Target, a head-tail adaptor protein from unclassified Brevundimonas: MTGSGSLRDRVRFDSRQPDPNGDLLGPFSPGFTVWAQIEYLRGSEAALSNRLEKRQPVSVTIRDSLQAKTVNPAMQMVDTRTGEIYNVTSAVPAKHAGYINILAVSGGATG

Starting nanobody, numbered sequentially along the chain: QVQLAESGGGLVQAGGSLRLSCAASGRGFIYIYMGWFRQAPGKERDFVAGIKVVNGNTYYADSVKGRFTITRDNYKNTLYLQMDSLKPEDTAVYYCKGLYVNLGSGKLGDVWGQGTLVTVSS

Computed backbone of the complex, before any changes:
Amino acid sequence: MTGSGSLRDRVRFDSRQPDPNGDLLGPFSPGFTVWAQIEYLRGSEAALSNRLEKRQPVSVTIRDSLQAKTVNPAMQMVDTRTGEIYNVTSAVPAKHAGYINILAVSGGATG
Amino acid sequence: QVQLAESGGGLVQAGGSLRLSCAASGRGFIYIYMGWFRQAPGKERDFVAGIKVVNGNTYYADSVKGRFTITRDNYKNTLYLQMDSLKPEDTAVYYCKGLYVNLGSGKLGDVWGQGTLVTVSS
Repeated sequence: MTGSGSLRDRVRFDSRQPDPNGDLLGPFSPGFTVWAQIEYLRGSEAALSNRLEKRQPVSVTIRDSLQAKTVNPAMQMVDTRTGEIYNVTSAVPAKHAGYINILAVSGGATG
Repeated sequence: QVQLAESGGGLVQAGGSLRLSCAASGRGFIYIYMGWFRQAPGKERDFVAGIKVVNGNTYYADSVKGRFTITRDNYKNTLYLQMDSLKPEDTAVYYCKGLYVNLGSGKLGDVWGQGTLVTVSS
């Protein structure tokens, strides 16, 4: 993970609409788009499990902002260049001040 | 820690109005979605209205569209439900619910208020 000069990917974070019960379990709708750095993860326990299920875990760095602080495990991330879809699994402050680190996985439960 | 406190319930005549408030408190958390739910006697808890904090998008149950308005004051961290043209069928305990992110762990959590009773007499 490096500073802001490495944020060359463009990603969109989408949230679900409420379902009829009022929970955020409905269809995804487009959210906000930001610059990011996507790092493709290998050699972890999660990476082994994900290879068996054809998943690709990533570590994603974005600038800290009011919008960025809302990223959460109920969201998906779309790489706007490739169209690849990732399910967010966590979002925490990054080691470098002013950034948020997001863990996400592609190839989840899509039809 | 994370708490929601509703107020503004009471007895009102049919056709009248009430405004419910839900004060959110706590540090180290950011709400991402907040909503109002209600439970009438002998009924299941039903969705009333919701608001996404990030973009302000609002959502309403069909039974309240055009009569109820959900809003949020960003500075006071307070959720409101303006209820107009009230009907006896709107009688229920109204609950505020917040979906939040713990800024330390990055994980989701939710919290309910204790509820406020709204009674609409004919």

Every structure and outcome here was predicted by computation, and none was measured.

## Variant 1

Y to G at position 59 (CDR2), G to R at 104 and G to D at 106 (both CDR3) made a variant far inferior by the score. Binder Y59 had packed on target P18, while both glycines grazed the target around V92. No reliable pose remained, whether from losing the ring or crowding CDR3 with charged side chains.

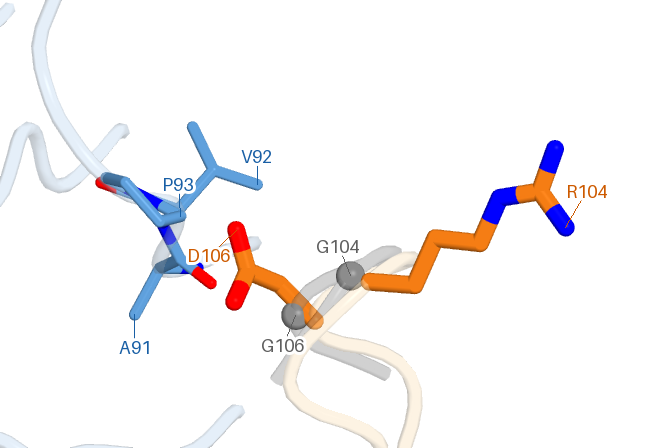
Binder G106D and G104R with target A91, V92 and P93, showing old side chains in gray, new ones in orange and target residues in blue. These views use one predicted model apiece and draw its polar contacts as dashes; some don't hold up in repeat predictions, and the text doesn't count them.

## Variant 2

This variant combined Y to I at position 33 (CDR1), Y to W at 59 and G to A at 106, and scored as far inferior. Binder Y33 had packed on target P18 and L24 and hydrogen-bonded to the G22 backbone. Isoleucine cannot make that bond, though any of the substitutions might explain the uncertain pose.

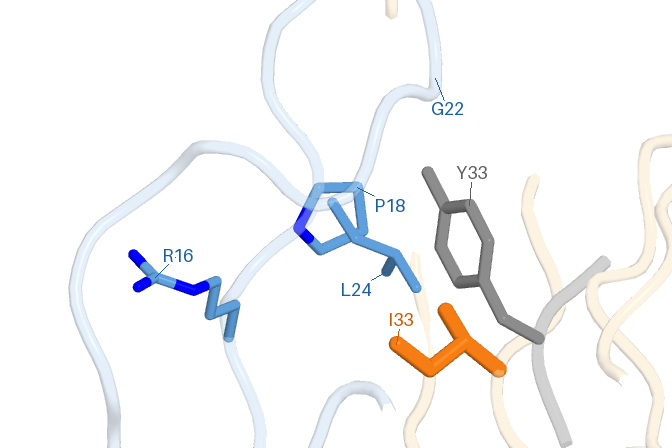
Binder Y33I with target R16, P18, G22 and L24.

## Variant 3

Y to Q at position 59, alone, was far inferior by the score. The complex could no longer be modelled confidently, suggesting that a flexible amide cannot replace an aromatic face against target P18.

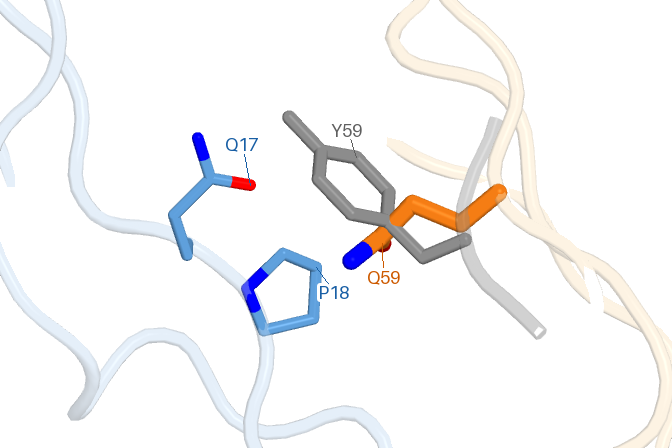
Binder Y59Q with target Q17 and P18.

## Variant 4

With I to L at position 30 (CDR1), Y to R at 33 and V to A at 54 (CDR2), the score marked the variant far inferior. Binder I30 had brushed target K69 and T70, and V54 had packed on T70. Shrinking that valine and replacing the Y33 ring were both plausible reasons that no dependable pose emerged.

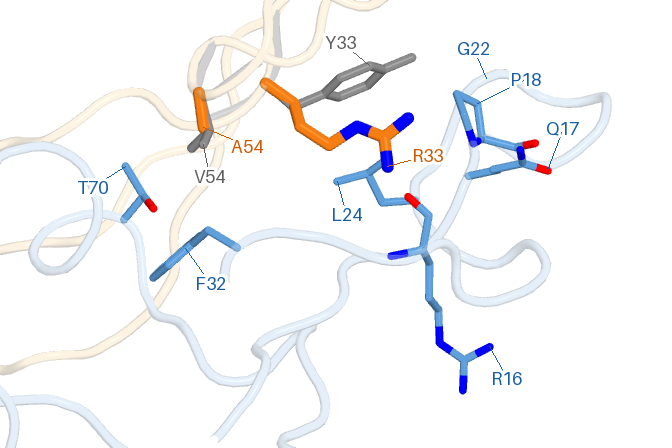
Binder Y33R and V54A with target residues including P18, G22, L24 and T70.

## Variant 5

L to P at position 108 (CDR3) proved far inferior by the score. The leucine had lain against target N72, P73 and A74. Proline reaches less far and restricts the backbone, and either effect could have unsettled the pose.

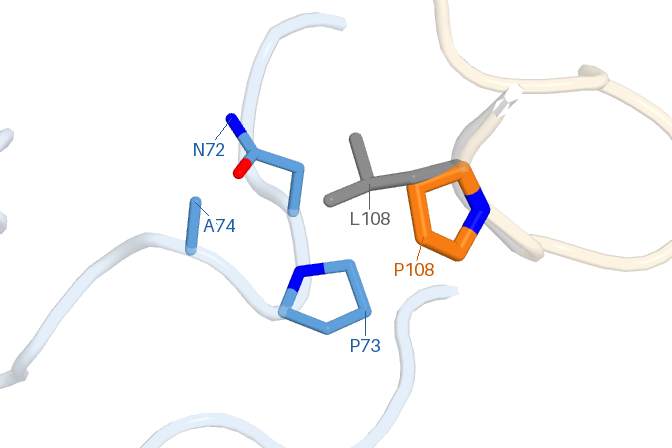
Binder L108P with target N72, P73 and A74.

## Variant 6

G to P at position 104 was superior by the score and entered the parent sequence. The glycine had only grazed target V92, and the proline made no consistent contact. Contacts did not explain the gain, though proline may have stiffened CDR3 in a useful shape.

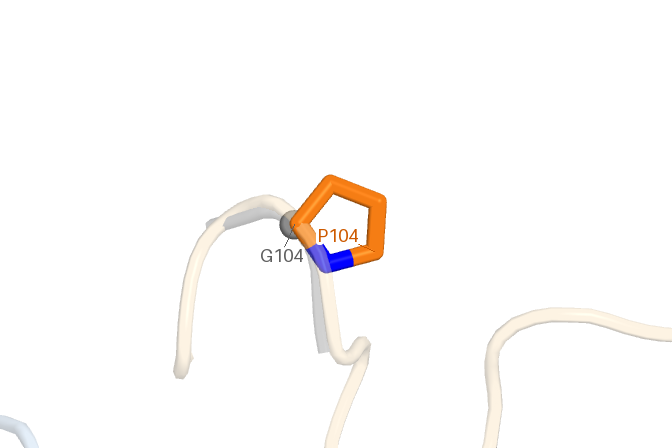
Binder G104P, with no target residue near enough to be drawn.

## Variant 7

I to Q at position 32 (CDR1), K to E at 52 (CDR2) and K to Y at 97 (CDR3) together scored as far inferior. In the parent, I32 packed on target N72, K52 hydrogen-bonded to target S15 and the R16 backbone, and K97 formed a salt bridge with target D23. Removing both positive groups may have cost the variant its pose, but no substitution was isolated.

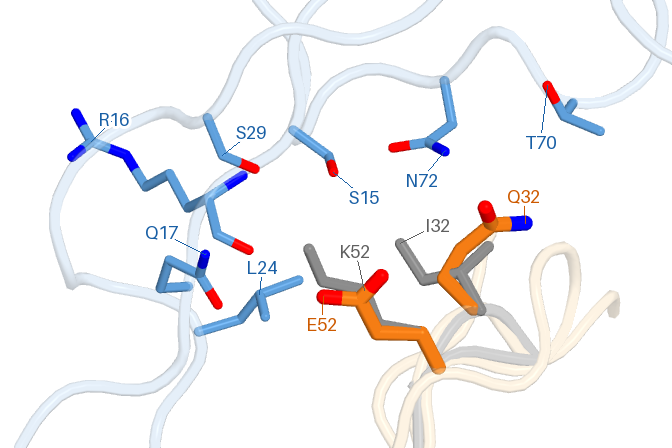
Binder K52E and I32Q with target residues including S15, R16 and N72.

## Variant 8

Y to V at position 33, V to D at 54 and Y to N at 59 left the design far inferior by the score, with no trustworthy pose. Both rings on target P18 were gone, including Y59, which in this parent also hydrogen-bonded to target Q17. A charge also replaced the nonpolar contact with target T70.

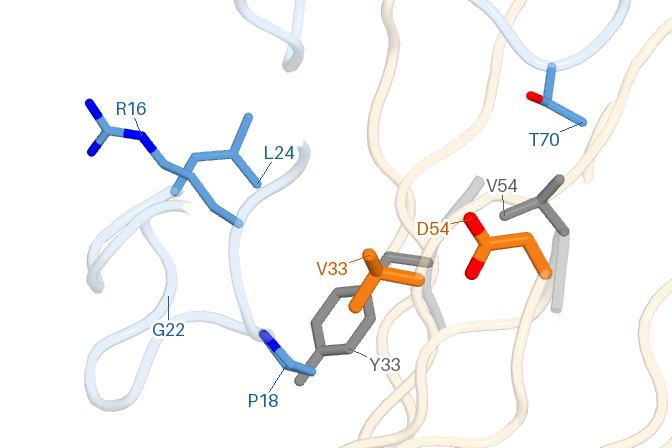
Binder Y33V and V54D with target R16, P18, G22, L24 and T70.

## Variant 9

The substitutions were Y to F at position 31 (CDR1), K to A at 52 and K to R at 107 (CDR3), and the score was far inferior. Binder Y31 and K107 had no stable target contacts. Losing the lysine's hydrogen bonds to target S15 and R16 was therefore the likeliest, though unproven, cause of the uncertain pose.

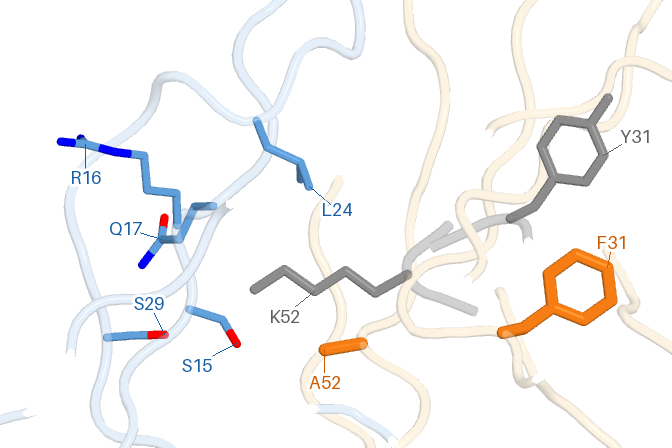
Binder K52A and Y31F with target S15, R16, Q17, L24 and S29.

## Variant 10

I to T at position 32, V to Y at 54 and L to D at 99 (CDR3) gave a result far inferior by the score. The original side chains had packed on target N72, T70 and L24, respectively. Added polarity, added bulk or an acid near the target's D23 could each explain why no convincing pose formed.

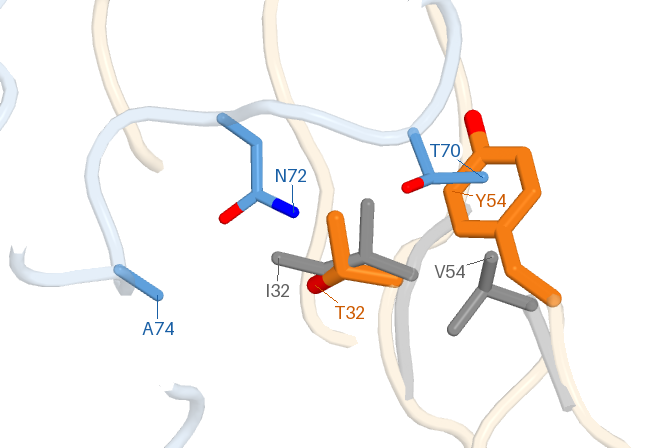
Binder V54Y and I32T with target T70, N72 and A74.

## Variant 11

Carrying Y to F at position 33, L to F at 99 and G to K at 106, this variant scored as far inferior. Binder F33 lacked the hydroxyl for bonding to target G22, F99 added bulk beside target L24, and K106 replaced a glycine that skimmed target P73, T89 and S90. The pose became unreliable, with no single cause identifiable.

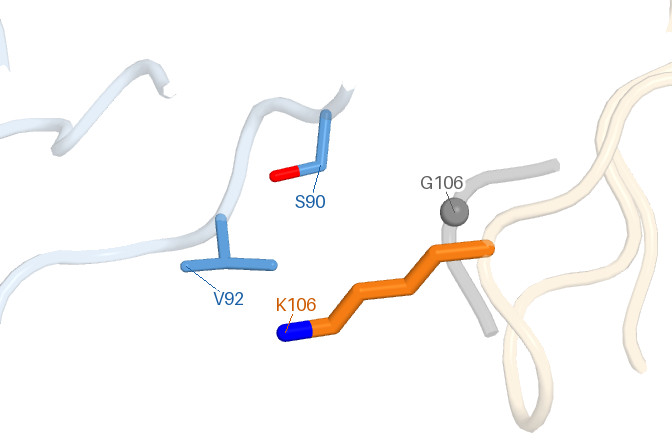
Binder G106K with target S90 and V92.

## Variant 12

By itself, G to A at position 106 was far inferior by the score. One methyl group left the pose uncertain, although the glycine had only lightly touched the target. The position may lack room, or may need a backbone turn that glycine adopts most easily.

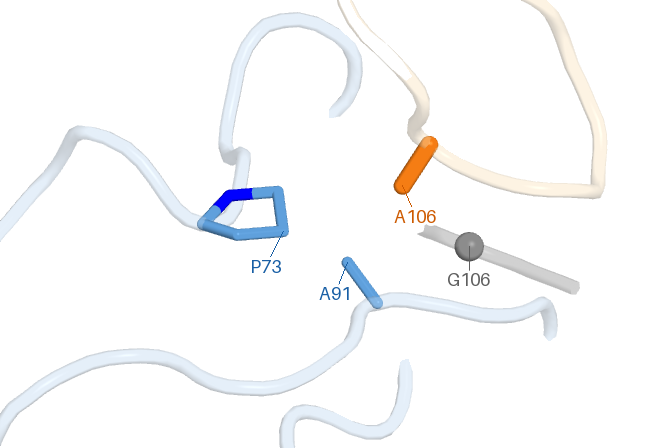
Binder G106A with target P73 and A91.

## Variant 13

Y to S at position 33 produced a far inferior score and no credible pose. Serine retains a hydroxyl but is probably too short to reach the target's G22 backbone, and has no ring to cover P18 and L24.

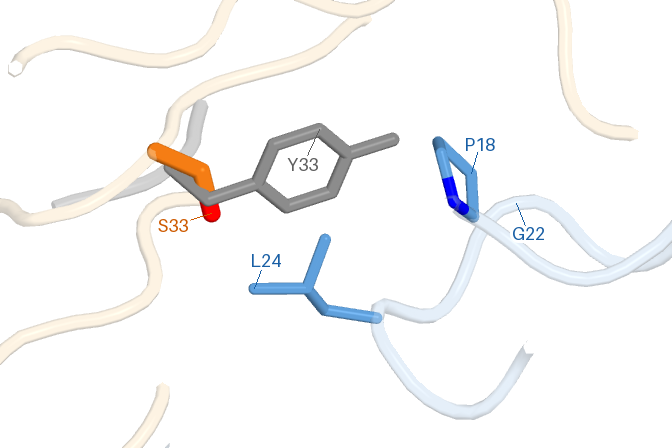
Binder Y33S with target P18, G22 and L24.

## Variant 14

After Y to K at position 59, the design was far inferior by the score and could not be placed confidently. Lysine, like glutamine, could in principle hydrogen-bond to target Q17, so tyrosine's flat packing on P18 seemed the harder feature to replace.

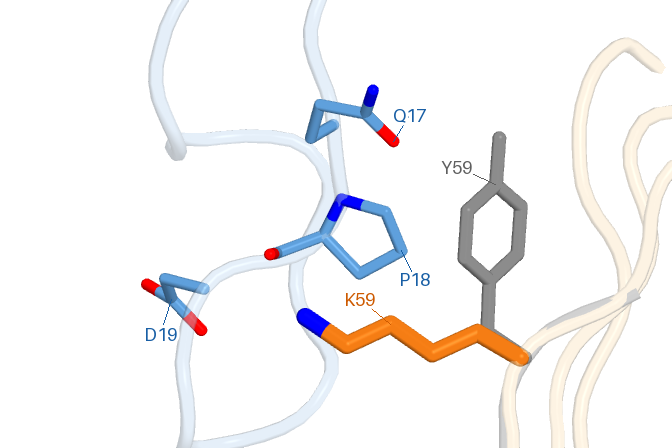
Binder Y59K with target Q17, P18 and D19.

## Variant 15

I to L at position 32, Y to V at 33 and G to N at 106 scored as far inferior, without a settled pose. The change beside target N72 was conservative, but the others removed Y33 and G106, each already sensitive to a single substitution.

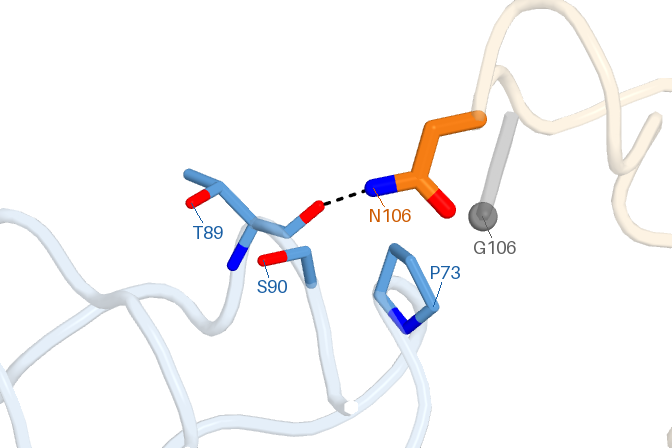
Binder G106N with target P73, T89 and S90.

## Variant 16

K to F at position 52 was inferior by the score. The ring packed on target S15 and L24 in place of the lysine's hydrogen bonds to S15 and R16. Binder L103 gained contact with target K69, but Y33 lost its bond to target G22. The extra packing apparently did not make up for those polar contacts.

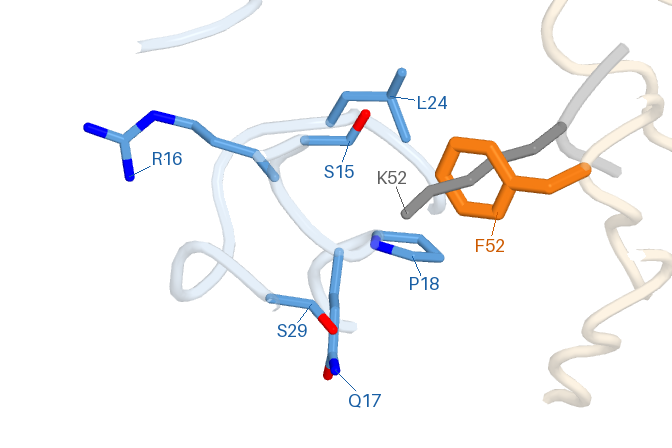
Binder K52F with target residues including S15, R16 and L24.

## Variant 17

L to K at position 99 gave a superior score, and the variant became the parent sequence. Lysine's aliphatic stem still packed on target L24. Binder K52 gained a hydrogen bond to target S29, and binder V101 and L103 gained packing on target T70 and K69, while L108 left target P73 and A74. This rearrangement may explain the gain, as might a positive charge near target D23, although K99 showed no salt bridge.

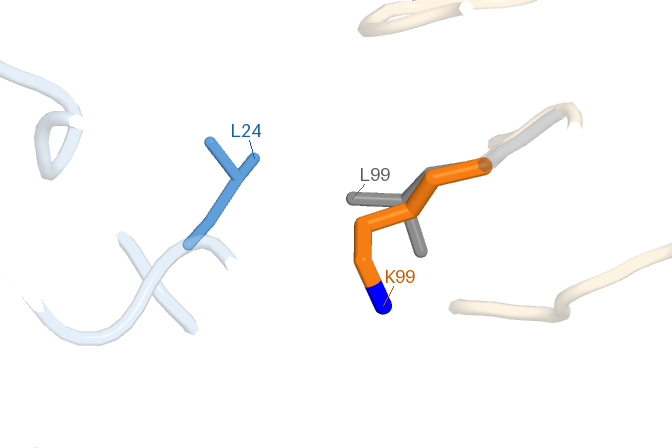
Binder L99K with target L24.

## Variant 18

I to L at position 30 was about level with the parent by the score and was not kept. Isoleucine had packed on target K69, and leucine also reached L66 and T70. Broader contact with this helix brought no clear benefit.

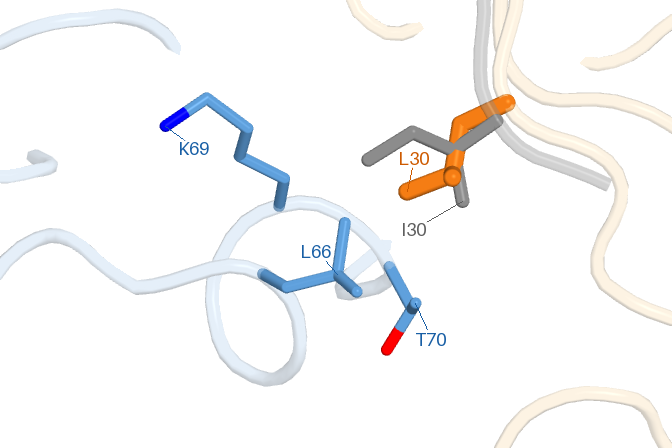
Binder I30L with target L66, K69 and T70.

## Variant 19

I to L at position 30, N to H at 55 (CDR2) and D to E at 110 (CDR3) were jointly superior by the score, and all were kept. Binder L30 again packed on target L66, K69 and T70, and H55 reached target G31, where asparagine had made no lasting contact. Binder E110 came close to the like-charged target D23, and K99 lost its packing on target L24. Since L30 alone had been neutral, the histidine contact was a plausible contributor, but it was not isolated.

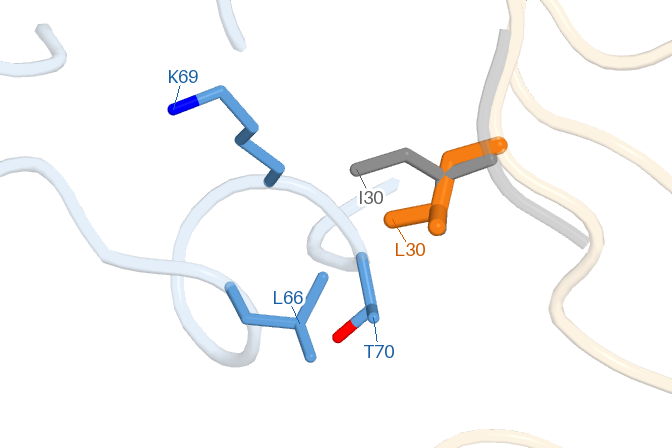
Binder I30L with target L66, K69 and T70.

## What the predictions favored

Variant 19 was the best overall, far superior to the start by the score and with a confidently predicted interface. It carried L30, H55, K99, P104 and E110.

Final sequence: QVQLAESGGGLVQAGGSLRLSCAASGRGFLYIYMGWFRQAPGKERDFVAGIKVVHGNTYYADSVKGRFTITRDNYKNTLYLQMDSLKPEDTAVYYCKGKYVNLPSGKLGEVWGQGTLVTVSS

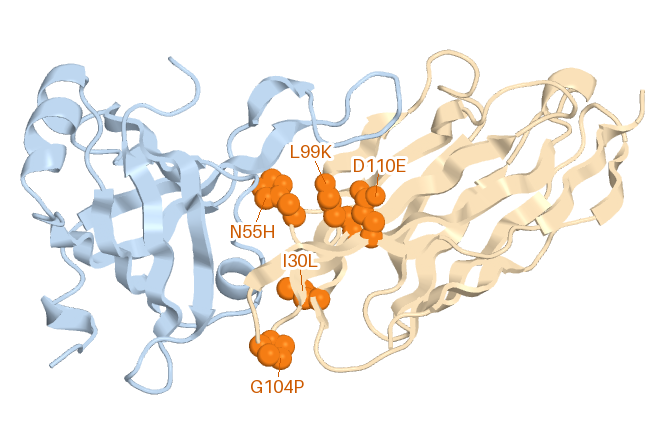
The whole final complex, with the target pale blue, the binder pale orange and side chains that differ from the start as orange spheres.

The predictions favored a binder that enclosed the target's P18 to L24 loop. Tyrosines at binder positions 33 and 59 covered target P18, with Y33 also bonding to the G22 backbone, while framework F37 and F47 packed on G22. Binder K52 supplied hydrogen bonds to target S15, R16 and S29, and K97 paired with target D23, although position 97 was never changed alone.

Nonpolar side chains at binder positions 30, 32, 54 and 103 lined the target's L66 to T70 helix, with L108 on target N72 and H55 on target G31. In CDR3, the predictions preferred lysine at 99, proline at 104 and glycine at 106. They argued against small or flexible replacements for either tyrosine, phenylalanine at 52, even a small side chain at 106, and proline at 108.